Mutating a nanobody against a Curtobacterium CdiI immunity protein

A tryptophan set in an aspartate-rich loop was the most distinctive residue of the site on this target, a CdiI immunity protein domain-containing protein from Curtobacterium. Beside it lay helices bearing mostly small or nonpolar side chains. The binder was a nanobody of 122 residues. All structures and binding effects described here were computed, and none was measured.

Target sequence: MDFEALKARTPAISSILSGAFHQDWQDDWDSAEDVWRAAIDDAPSPQISQLDADSALLIEHLHTDADVLRFISVNASGFSPQLDAMREPRQWLRTLHARVQTRTDREGAL

Starting nanobody: EVQLQASGGGFVQPGGSLRLSCAASGAIFGFGTLGWFRQAPGKEREFVSAIKISKYITHYYADSVKGRFTISRDNSKNTVYLQMNSLRAEDTATYYCAWYFVSGGRITYAYWGQGTQVTVSS

Here is the predicted structure of the unmutated complex.
């Protein structure tokens, strides 16, 4: 699998992992949950379709814990599913996808 | 893909005002740093103003623009504004917006917009 290509095809989620979760991210945020809340739950309406497309593509291509960890690694992310979310990597990816779906559903409920 | 578009530039007399806008597609203005930079012909690009969105919302201004320029955002429109008052000839430049992140005192991740020209002349 070409993880760099997948990173380029998922700009919204990759910018959260690479940007918001930079190596000093704990200077900016109290918890990883706060980052995901700001970036997904509180995402501006124009960004919802990109988040939805990105999370669907990640679920489709990242089949194992190792795949998820490799994707996080190519983003040079400071985020760890195990340490910061207390989940195994693939389990965390499923929760991320569900979180995006919840935000998408709220957009449609308006 | 992230695309930023700066607009609102123009020609104005000294002492006048302009409001620049930075609109984005693909960028999530709910976090990170949204900033304005400017470059005059023959000069290096310089920082103007930024809004950093993290656990706190923090506003930054270069010393040369403090008290004259105000940065703000409208999250519902995914847009950042730069209100420029009391304009001077030295404010003449191409103005660029950027969405970026800083770690260890350096920009580690950035997207840049196309510039908009501001000209202050009598």
């Amino acid at each position: 699998m070409d993880f760099e290509a997948l990173k380029a095809r998922t700009p919204a989620i990759s910018s959260i992992l690479s940007g918001a979760f930079h190596q000093d991210w704990q200077d900016d945020w109290d918890s990883a949950e706060d980052v995901w809340r700001a970036a997904i739950d509180d995402a501006p309406s124009p960004q919802i379709s990109q988040l939805d497309a990105d999370s669907a593509l990640l679920i489709e291509h990242l089949h194992t814990d190792a795949d998820v960890l490799r994707f996080i690694s190519v983003n040079a992310s400071g985020f760890s599913p195990q340490l910061d979310a207390m989940r195994e990597p693939r389990q965390w990816l499923r929760t991320l996808h569900a979180r995006v779906q919840t935000r998408t559903d709220r957009e449609g409920a308006l | 893909e992230v695309q930023l578009q700066a607009s609102g530039g123009g020609f104005v007399q000294p002492g006048g005002s302009l409001r620049l806008s930075c609109a984005a597609s693909g960028a999530i203005f709910g976090f990170g740093t949204l900033g304005w930079f400017r470059q005059a012909p023959g000069k290096e690009r310089e920082f103007v103003s930024a809004i950093k969105i993290s656990k706190y919302i923090t506003h930054y201004y270069a010393d040369s623009v403090k008290g004259r320029f105000t940065i703000s955002r409208d999250n519902s429109k995914n847009t950042v504004y730069l209100q420029m008052n009391s304009l001077r000839a030295e404010d003449t430049a191409t103005y660029y917006c950027a969405w970026y992140f800083v770690s260890g005192g350096r920009i580690t991740y950035a997207y840049w917009g196309q510039g908009t020209q501001v000209t202050v002349s009598s």

Numbering ran sequentially along each chain and followed no antibody scheme. Each candidate was made from, and compared with, the best design so far, called the reference.

Candidate 1 carried K52R in CDR2, where the lysine formed a salt bridge with target D28. Predicted binding was reduced. No reliable complex emerged, but since arginine kept the charge, its longer, broader side chain may have fitted less well.

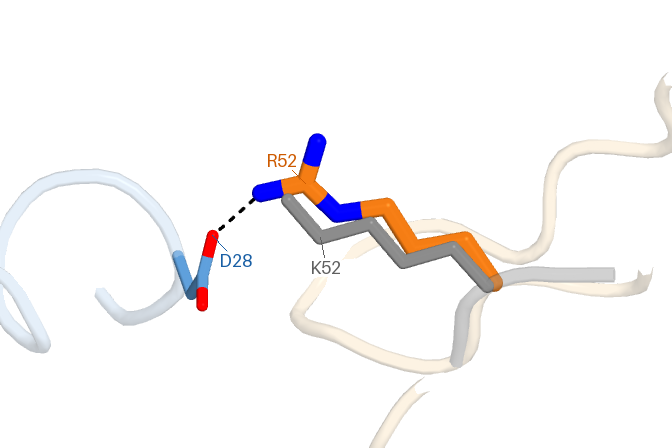
K52R beside target D28, with the old side chain in gray, the new one in orange and target residues in blue. The close-ups each come from a single predicted structure, whose polar contacts are dashed; the text goes by what most predictions agree on, which may be fewer bonds.

Candidate 2 made F31L in CDR1. The phenylalanine lay against target S15, I16, A20, W29 and A39. Predicted binding was essentially unchanged, and the reference stayed. Leucine kept target A20, W29 and A39, while binder I28 picked up target I16. This nonpolar patch apparently did not require an aromatic ring.

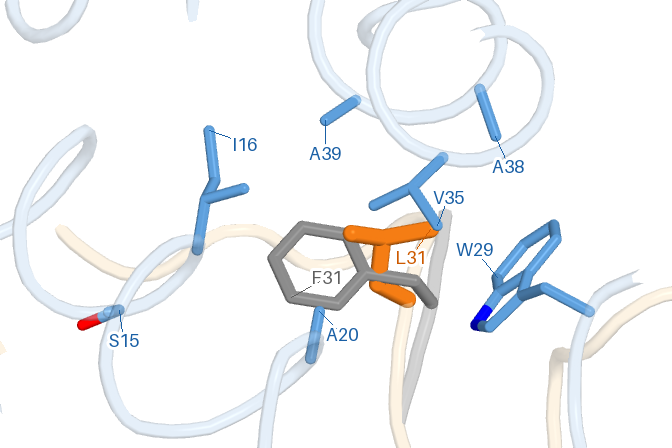
F31L among target S15, I16, A20, W29 and A39.

Candidate 3 combined G26I in CDR1 with S54R in CDR2. The glycine grazed target Q47, and the serine rested on target D28 and W29, hydrogen bonding to the D28 backbone. The pair was computed to be strongly unfavorable. Its placement was uncertain, and either large side chain could have crowded the interface.

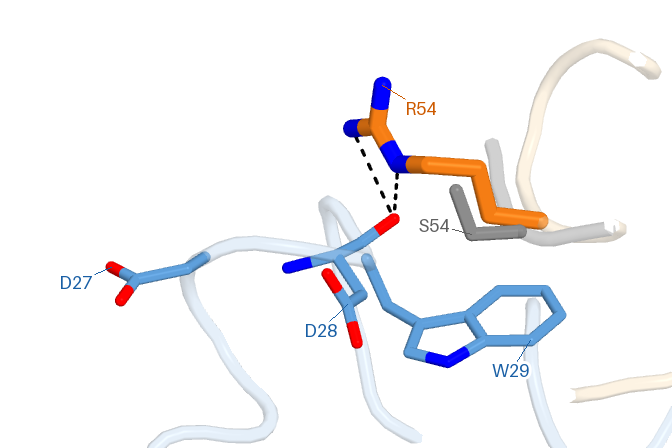
S54R near target D27, D28 and W29.

Candidate 4 tested S103L in CDR3, replacing a serine that touched target H22 and hydrogen bonded to D24. It was predicted to bind much worse. There was no dependable model to inspect, but leucine could not supply that hydrogen bond and probably added unwelcome bulk against a polar loop.

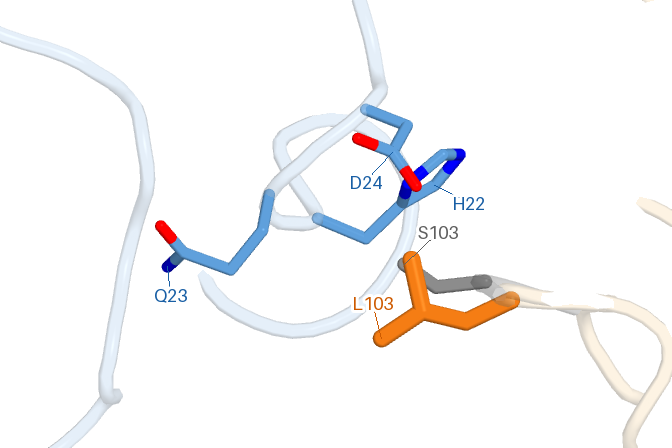
S103L beside target H22, Q23 and D24.

Candidate 5 introduced K55S in CDR2. The lysine lay on target D28 and W29, with a backbone hydrogen bond to D28 and a salt bridge to D30. Predicted binding was improved, and this became the reference. Serine sat against target W29 and D30 and hydrogen bonded to the D30 backbone and to D34. Binder Y56 also gained a hydrogen bond to target D30, and framework N75 to the backbone of target D42. Short-range hydrogen bonds seemed to outweigh a salt bridge from a long, flexible side chain, even on this acidic surface.

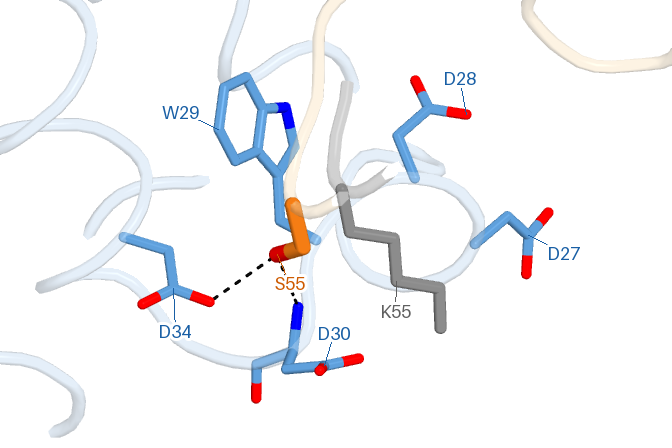
K55S with target D28, W29, D30 and D34.

Candidate 6 brought together G30K, Y56F and Y109F. The CDR1 glycine brushed target A38 and P44, Y56 hydrogen bonded to target D30, and Y109 in CDR3 covered target S15, S18 and G19. Predicted binding was sharply reduced. With the pose unresolved, the lost hydroxyls could not be separated from the added lysine as causes.

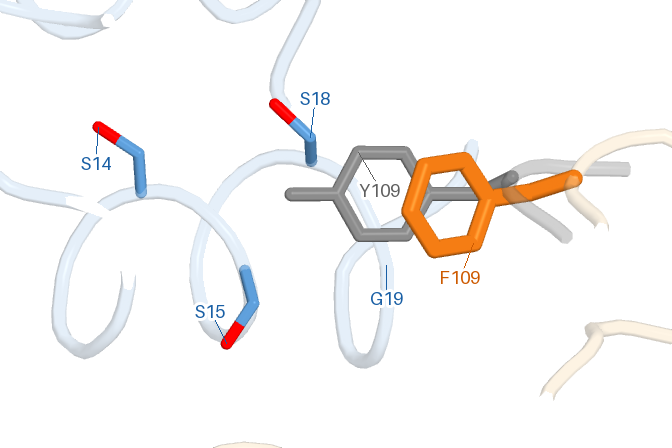
Y109F laid onto the earlier design's pose, near target S15, S18 and G19.

Candidate 7 paired F101N with S103N in CDR3. The phenylalanine rested on target G19, A20 and H22, and the serine met H22 and D24. This design was predicted to bind far worse and had no trustworthy pose. Asparagine may have been too polar for the first site, too large for the second, or both.

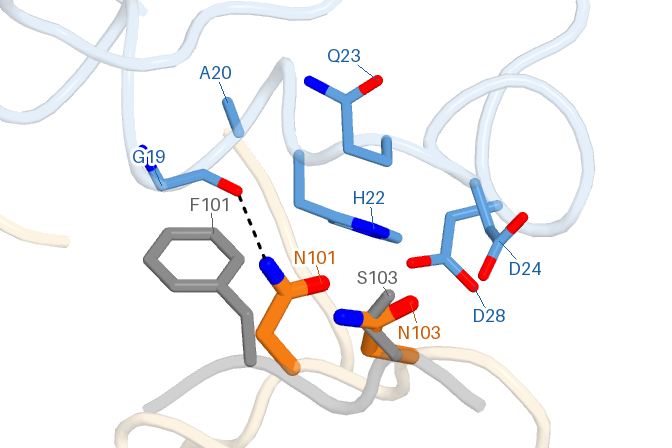
F101N and S103N with target G19, A20, H22 and D24.

In candidate 8, I53K altered a CDR2 residue that only skimmed target W29, and S103R replaced the serine bonded to target D24. The combination was computed to be highly unfavorable. No convincing complex formed, so any attraction between the new positive charges and the acidic loops apparently failed to offset the disruption.

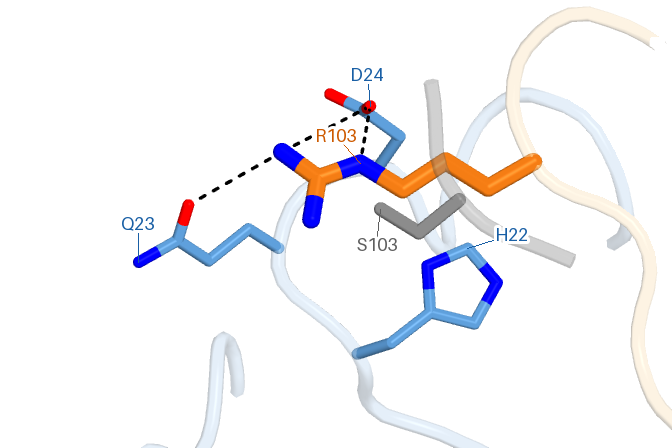
S103R near target H22, Q23 and D24.

Candidate 9 combined G30S, F31I and S54G. The glycine was marginally in contact with target A38 and P44, the phenylalanine occupied the patch beside target W29, and the serine bonded to the target D28 backbone. It was predicted to bind better, and all three mutations entered the reference. Binder S30 hydrogen bonded to the target A38 backbone, I31 nestled among target I16, A20, W29, A38 and A39, and G54 nearly lost contact. Further hydrogen bonds linked binder G26 to target Q47, and binder V102 and S103 to target H22. The loops may have settled more snugly, though no single mutation could be credited.

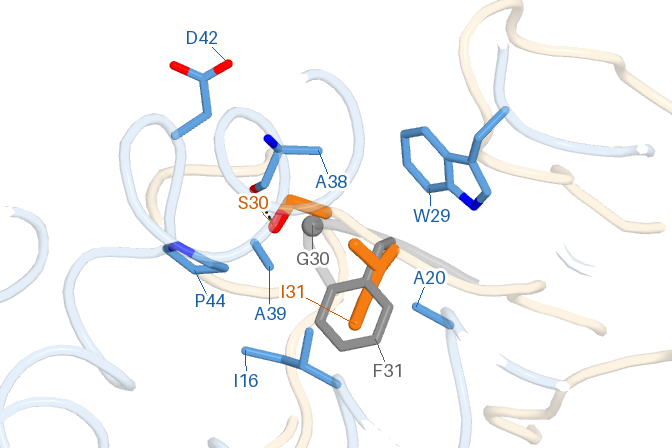
F31I and G30S among target I16, A20, W29, A38, A39 and P44.

Candidate 10 carried I28L, S30E and S103Y. Binder I28 touched target A12 and I16, S30 bonded to the target A38 backbone, and S103 bonded to target H22 and D24. Predicted binding was greatly reduced. Leucine kept the old contacts and added target Q47, but glutamate merely lay against target A38 and P44, and tyrosine against target Q23 and D24. Losing the hydrogen bonds of both serines was a plausible cause.

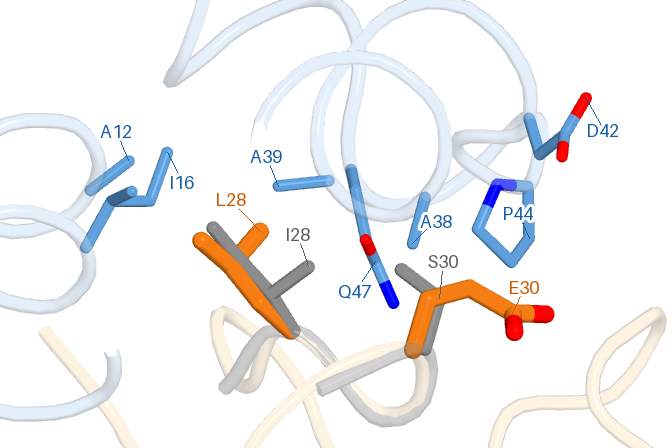
I28L and S30E with target A12, I16, A38, P44 and Q47.

Candidate 11 made I31M, at the isoleucine seated among target I16, A20, W29, A38 and A39. The mutation was computed to be very unfavorable. Methionine reached target S15 but left A38 and A39, and the hydrogen bonds from binder V102 and S103 to target H22 disappeared. The longer, unbranched chain may have shifted how CDR3 sat.

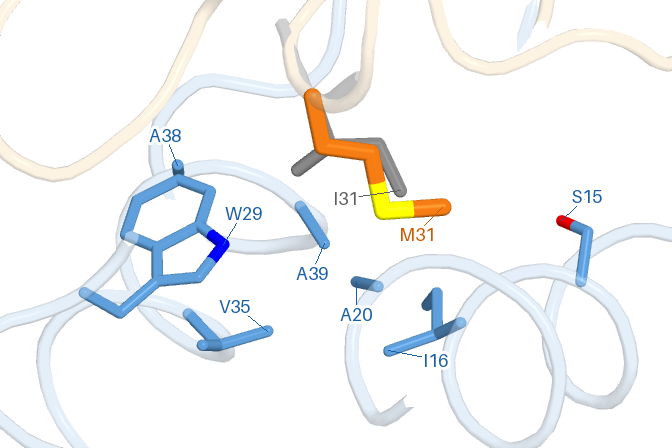
I31M among target S15, I16, A20, W29, A38 and A39.

Candidate 12 joined G26A, F101L and S103A. The glycine backbone bonded to target Q47, the phenylalanine covered target G19 and A20, and the serine bonded to target H22 and D24. It was predicted to bind much worse, and could not be placed reliably. Alanine was small but lacked the serine hydroxyl, which may have mattered, although the other mutations could also have been responsible.

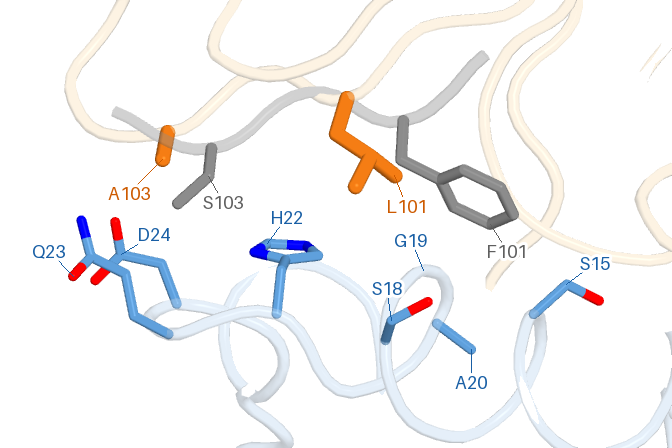
S103A and F101L near target G19, A20, H22 and D24.

Candidate 13 tested F101G alone, removing the ring that lay over target G19 and A20. Predicted binding was severely reduced. No credible pose remained. Those small target residues left a shallow surface that a flat ring probably covered well, and glycine may also have loosened CDR3.

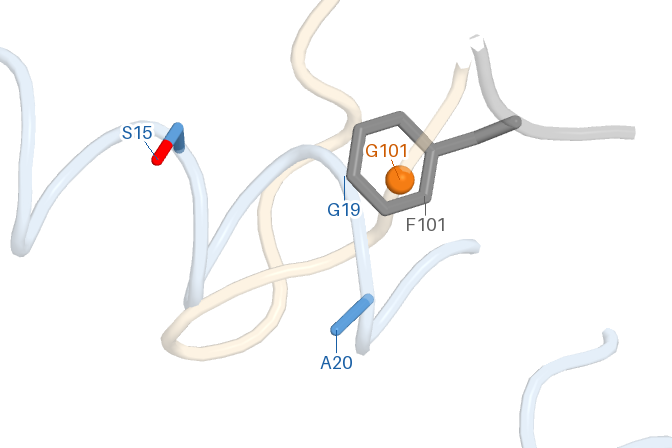
F101G laid onto the earlier design's pose, near target S15, G19 and A20.

Candidate 14 made I31W, again replacing the isoleucine beside target W29 and the helical alanines. It was predicted to bind far worse. Tryptophan spread to target S15 and G19 but lost A38, while binder I28 left target I16, F101 left target A20, and V102 lost its bond to target H22. The large ring seemed to gain contact at its neighbors' expense.

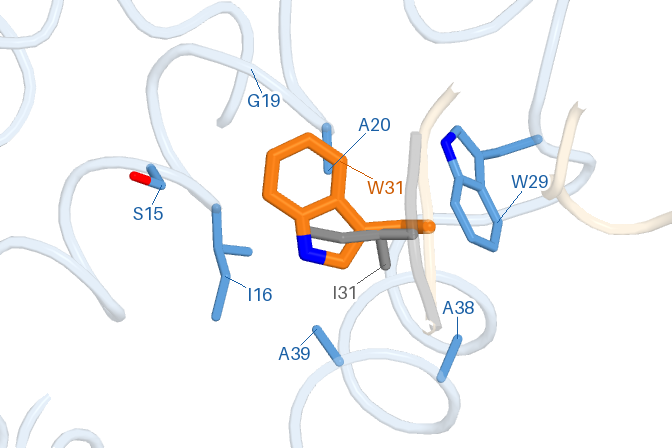
I31W among target S15, I16, G19, A20, W29, A38 and A39.

Candidate 15 introduced A27P at a CDR1 alanine that hardly met target Q47. The change was computed to be strongly unfavorable. Proline touched target P11 and A12, but hydrogen bonds from binder G26 to target Q47 and from S103 to target H22 were lost. Its rigid backbone may have redirected the loop.

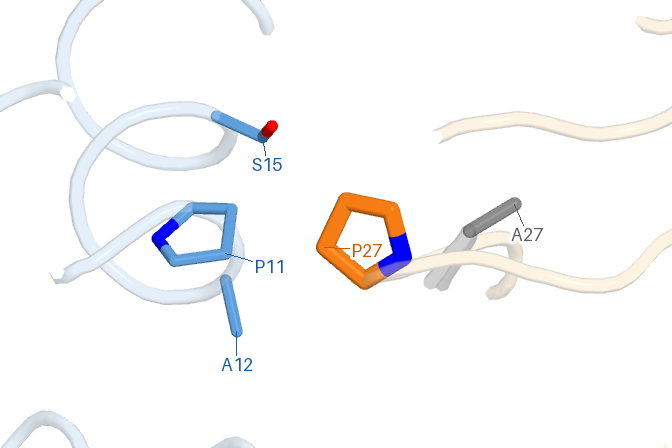
A27P near target P11, A12 and S15.

Candidate 16 combined G54M, F101L and S103N. The glycine sat at the fringe of target D28 and W29, the phenylalanine on target G19 and A20, and the serine between target H22 and D24. Predicted binding was much reduced. The pose was too uncertain to interpret, though the result matched the other candidates that altered binder positions 101 and 103.

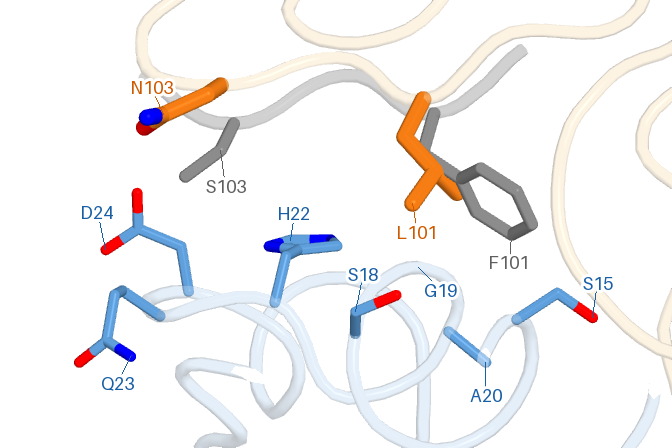
S103N and F101L laid onto the earlier design's pose, near target G19, A20, H22 and D24.

Candidate 17 carried F29G, Y56F and W99R. In this reference, binder F29 and Y56 only lightly touched target P44 and D30 respectively, while W99 in CDR3 leaned on target S15. The set was computed to be highly unfavorable, with no well-defined complex. Those modest contacts explained little, and the lost rings at 29 and 99 may have supported the nanobody's own loops.

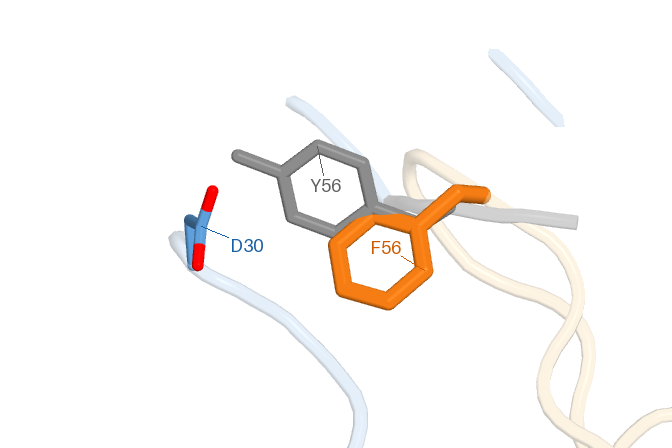
Y56F beside target D30.

Candidate 18 paired F29I with Y109E. The phenylalanine grazed target P44, and the tyrosine by then made only slight contact with target S18 and G19. Predicted binding was improved, and both mutations were kept. Glutamate hydrogen bonded to target S18, I29 remained peripheral, and binder I28 gained target A39 and Q47. The new polar contact, a subtle reshaping of CDR1, or both could have accounted for it.

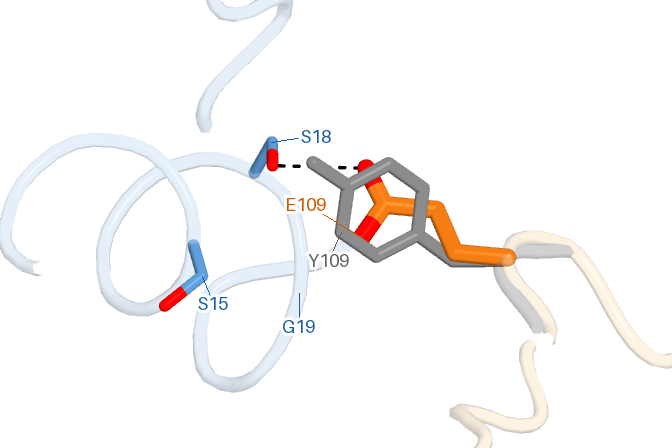
Y109E near target S15, S18 and G19.

Candidate 18 was the best design overall. It carried F29I, G30S, F31I, S54G, K55S and Y109E, had a confidently modelled interface, and was predicted to bind far better than the start.

Final nanobody: EVQLQASGGGFVQPGGSLRLSCAASGAIISIGTLGWFRQAPGKEREFVSAIKIGSYITHYYADSVKGRFTISRDNSKNTVYLQMNSLRAEDTATYYCAWYFVSGGRITEAYWGQGTQVTVSS

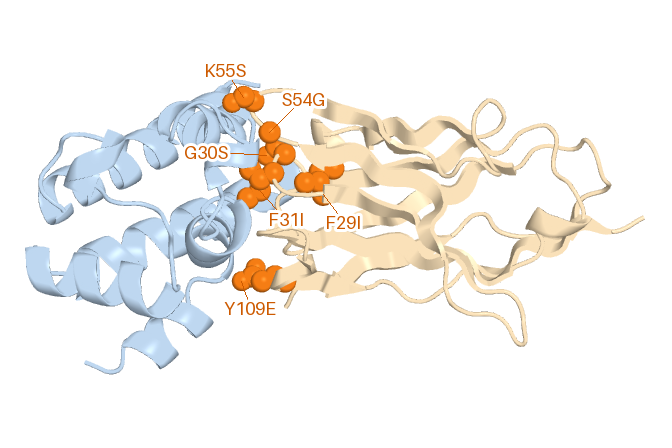
The whole final complex, with the target in pale blue, the binder in pale orange and side chains that differ from the start as orange spheres.

The predictions favored nonpolar packing on the target's helices, surrounded by short hydrogen bonds. Binder I28 and I31 covered the patch formed by target I16, A20, W29, A38 and A39. Position 31 suited a branched hydrophobic residue: leucine matched the original phenylalanine, and isoleucine far outdid methionine and tryptophan in the later background. The ring of binder F101 was favored over target G19 and A20.

At the polar edges, the predictions favored serine at binder 103 for target H22 and D24, serine at 55 for target D30 and D34, and lysine at 52 for target D28. Serine at 30, bonding to the target A38 backbone, and glutamate at 109, bonding to target S18, appeared in improved designs but were never tested alone. The predictions argued against proline at 27, arginine at 52, stripping the ring from 101 and replacing S103. Although the site was acidic, no candidate that introduced a lysine or arginine was predicted to bind better.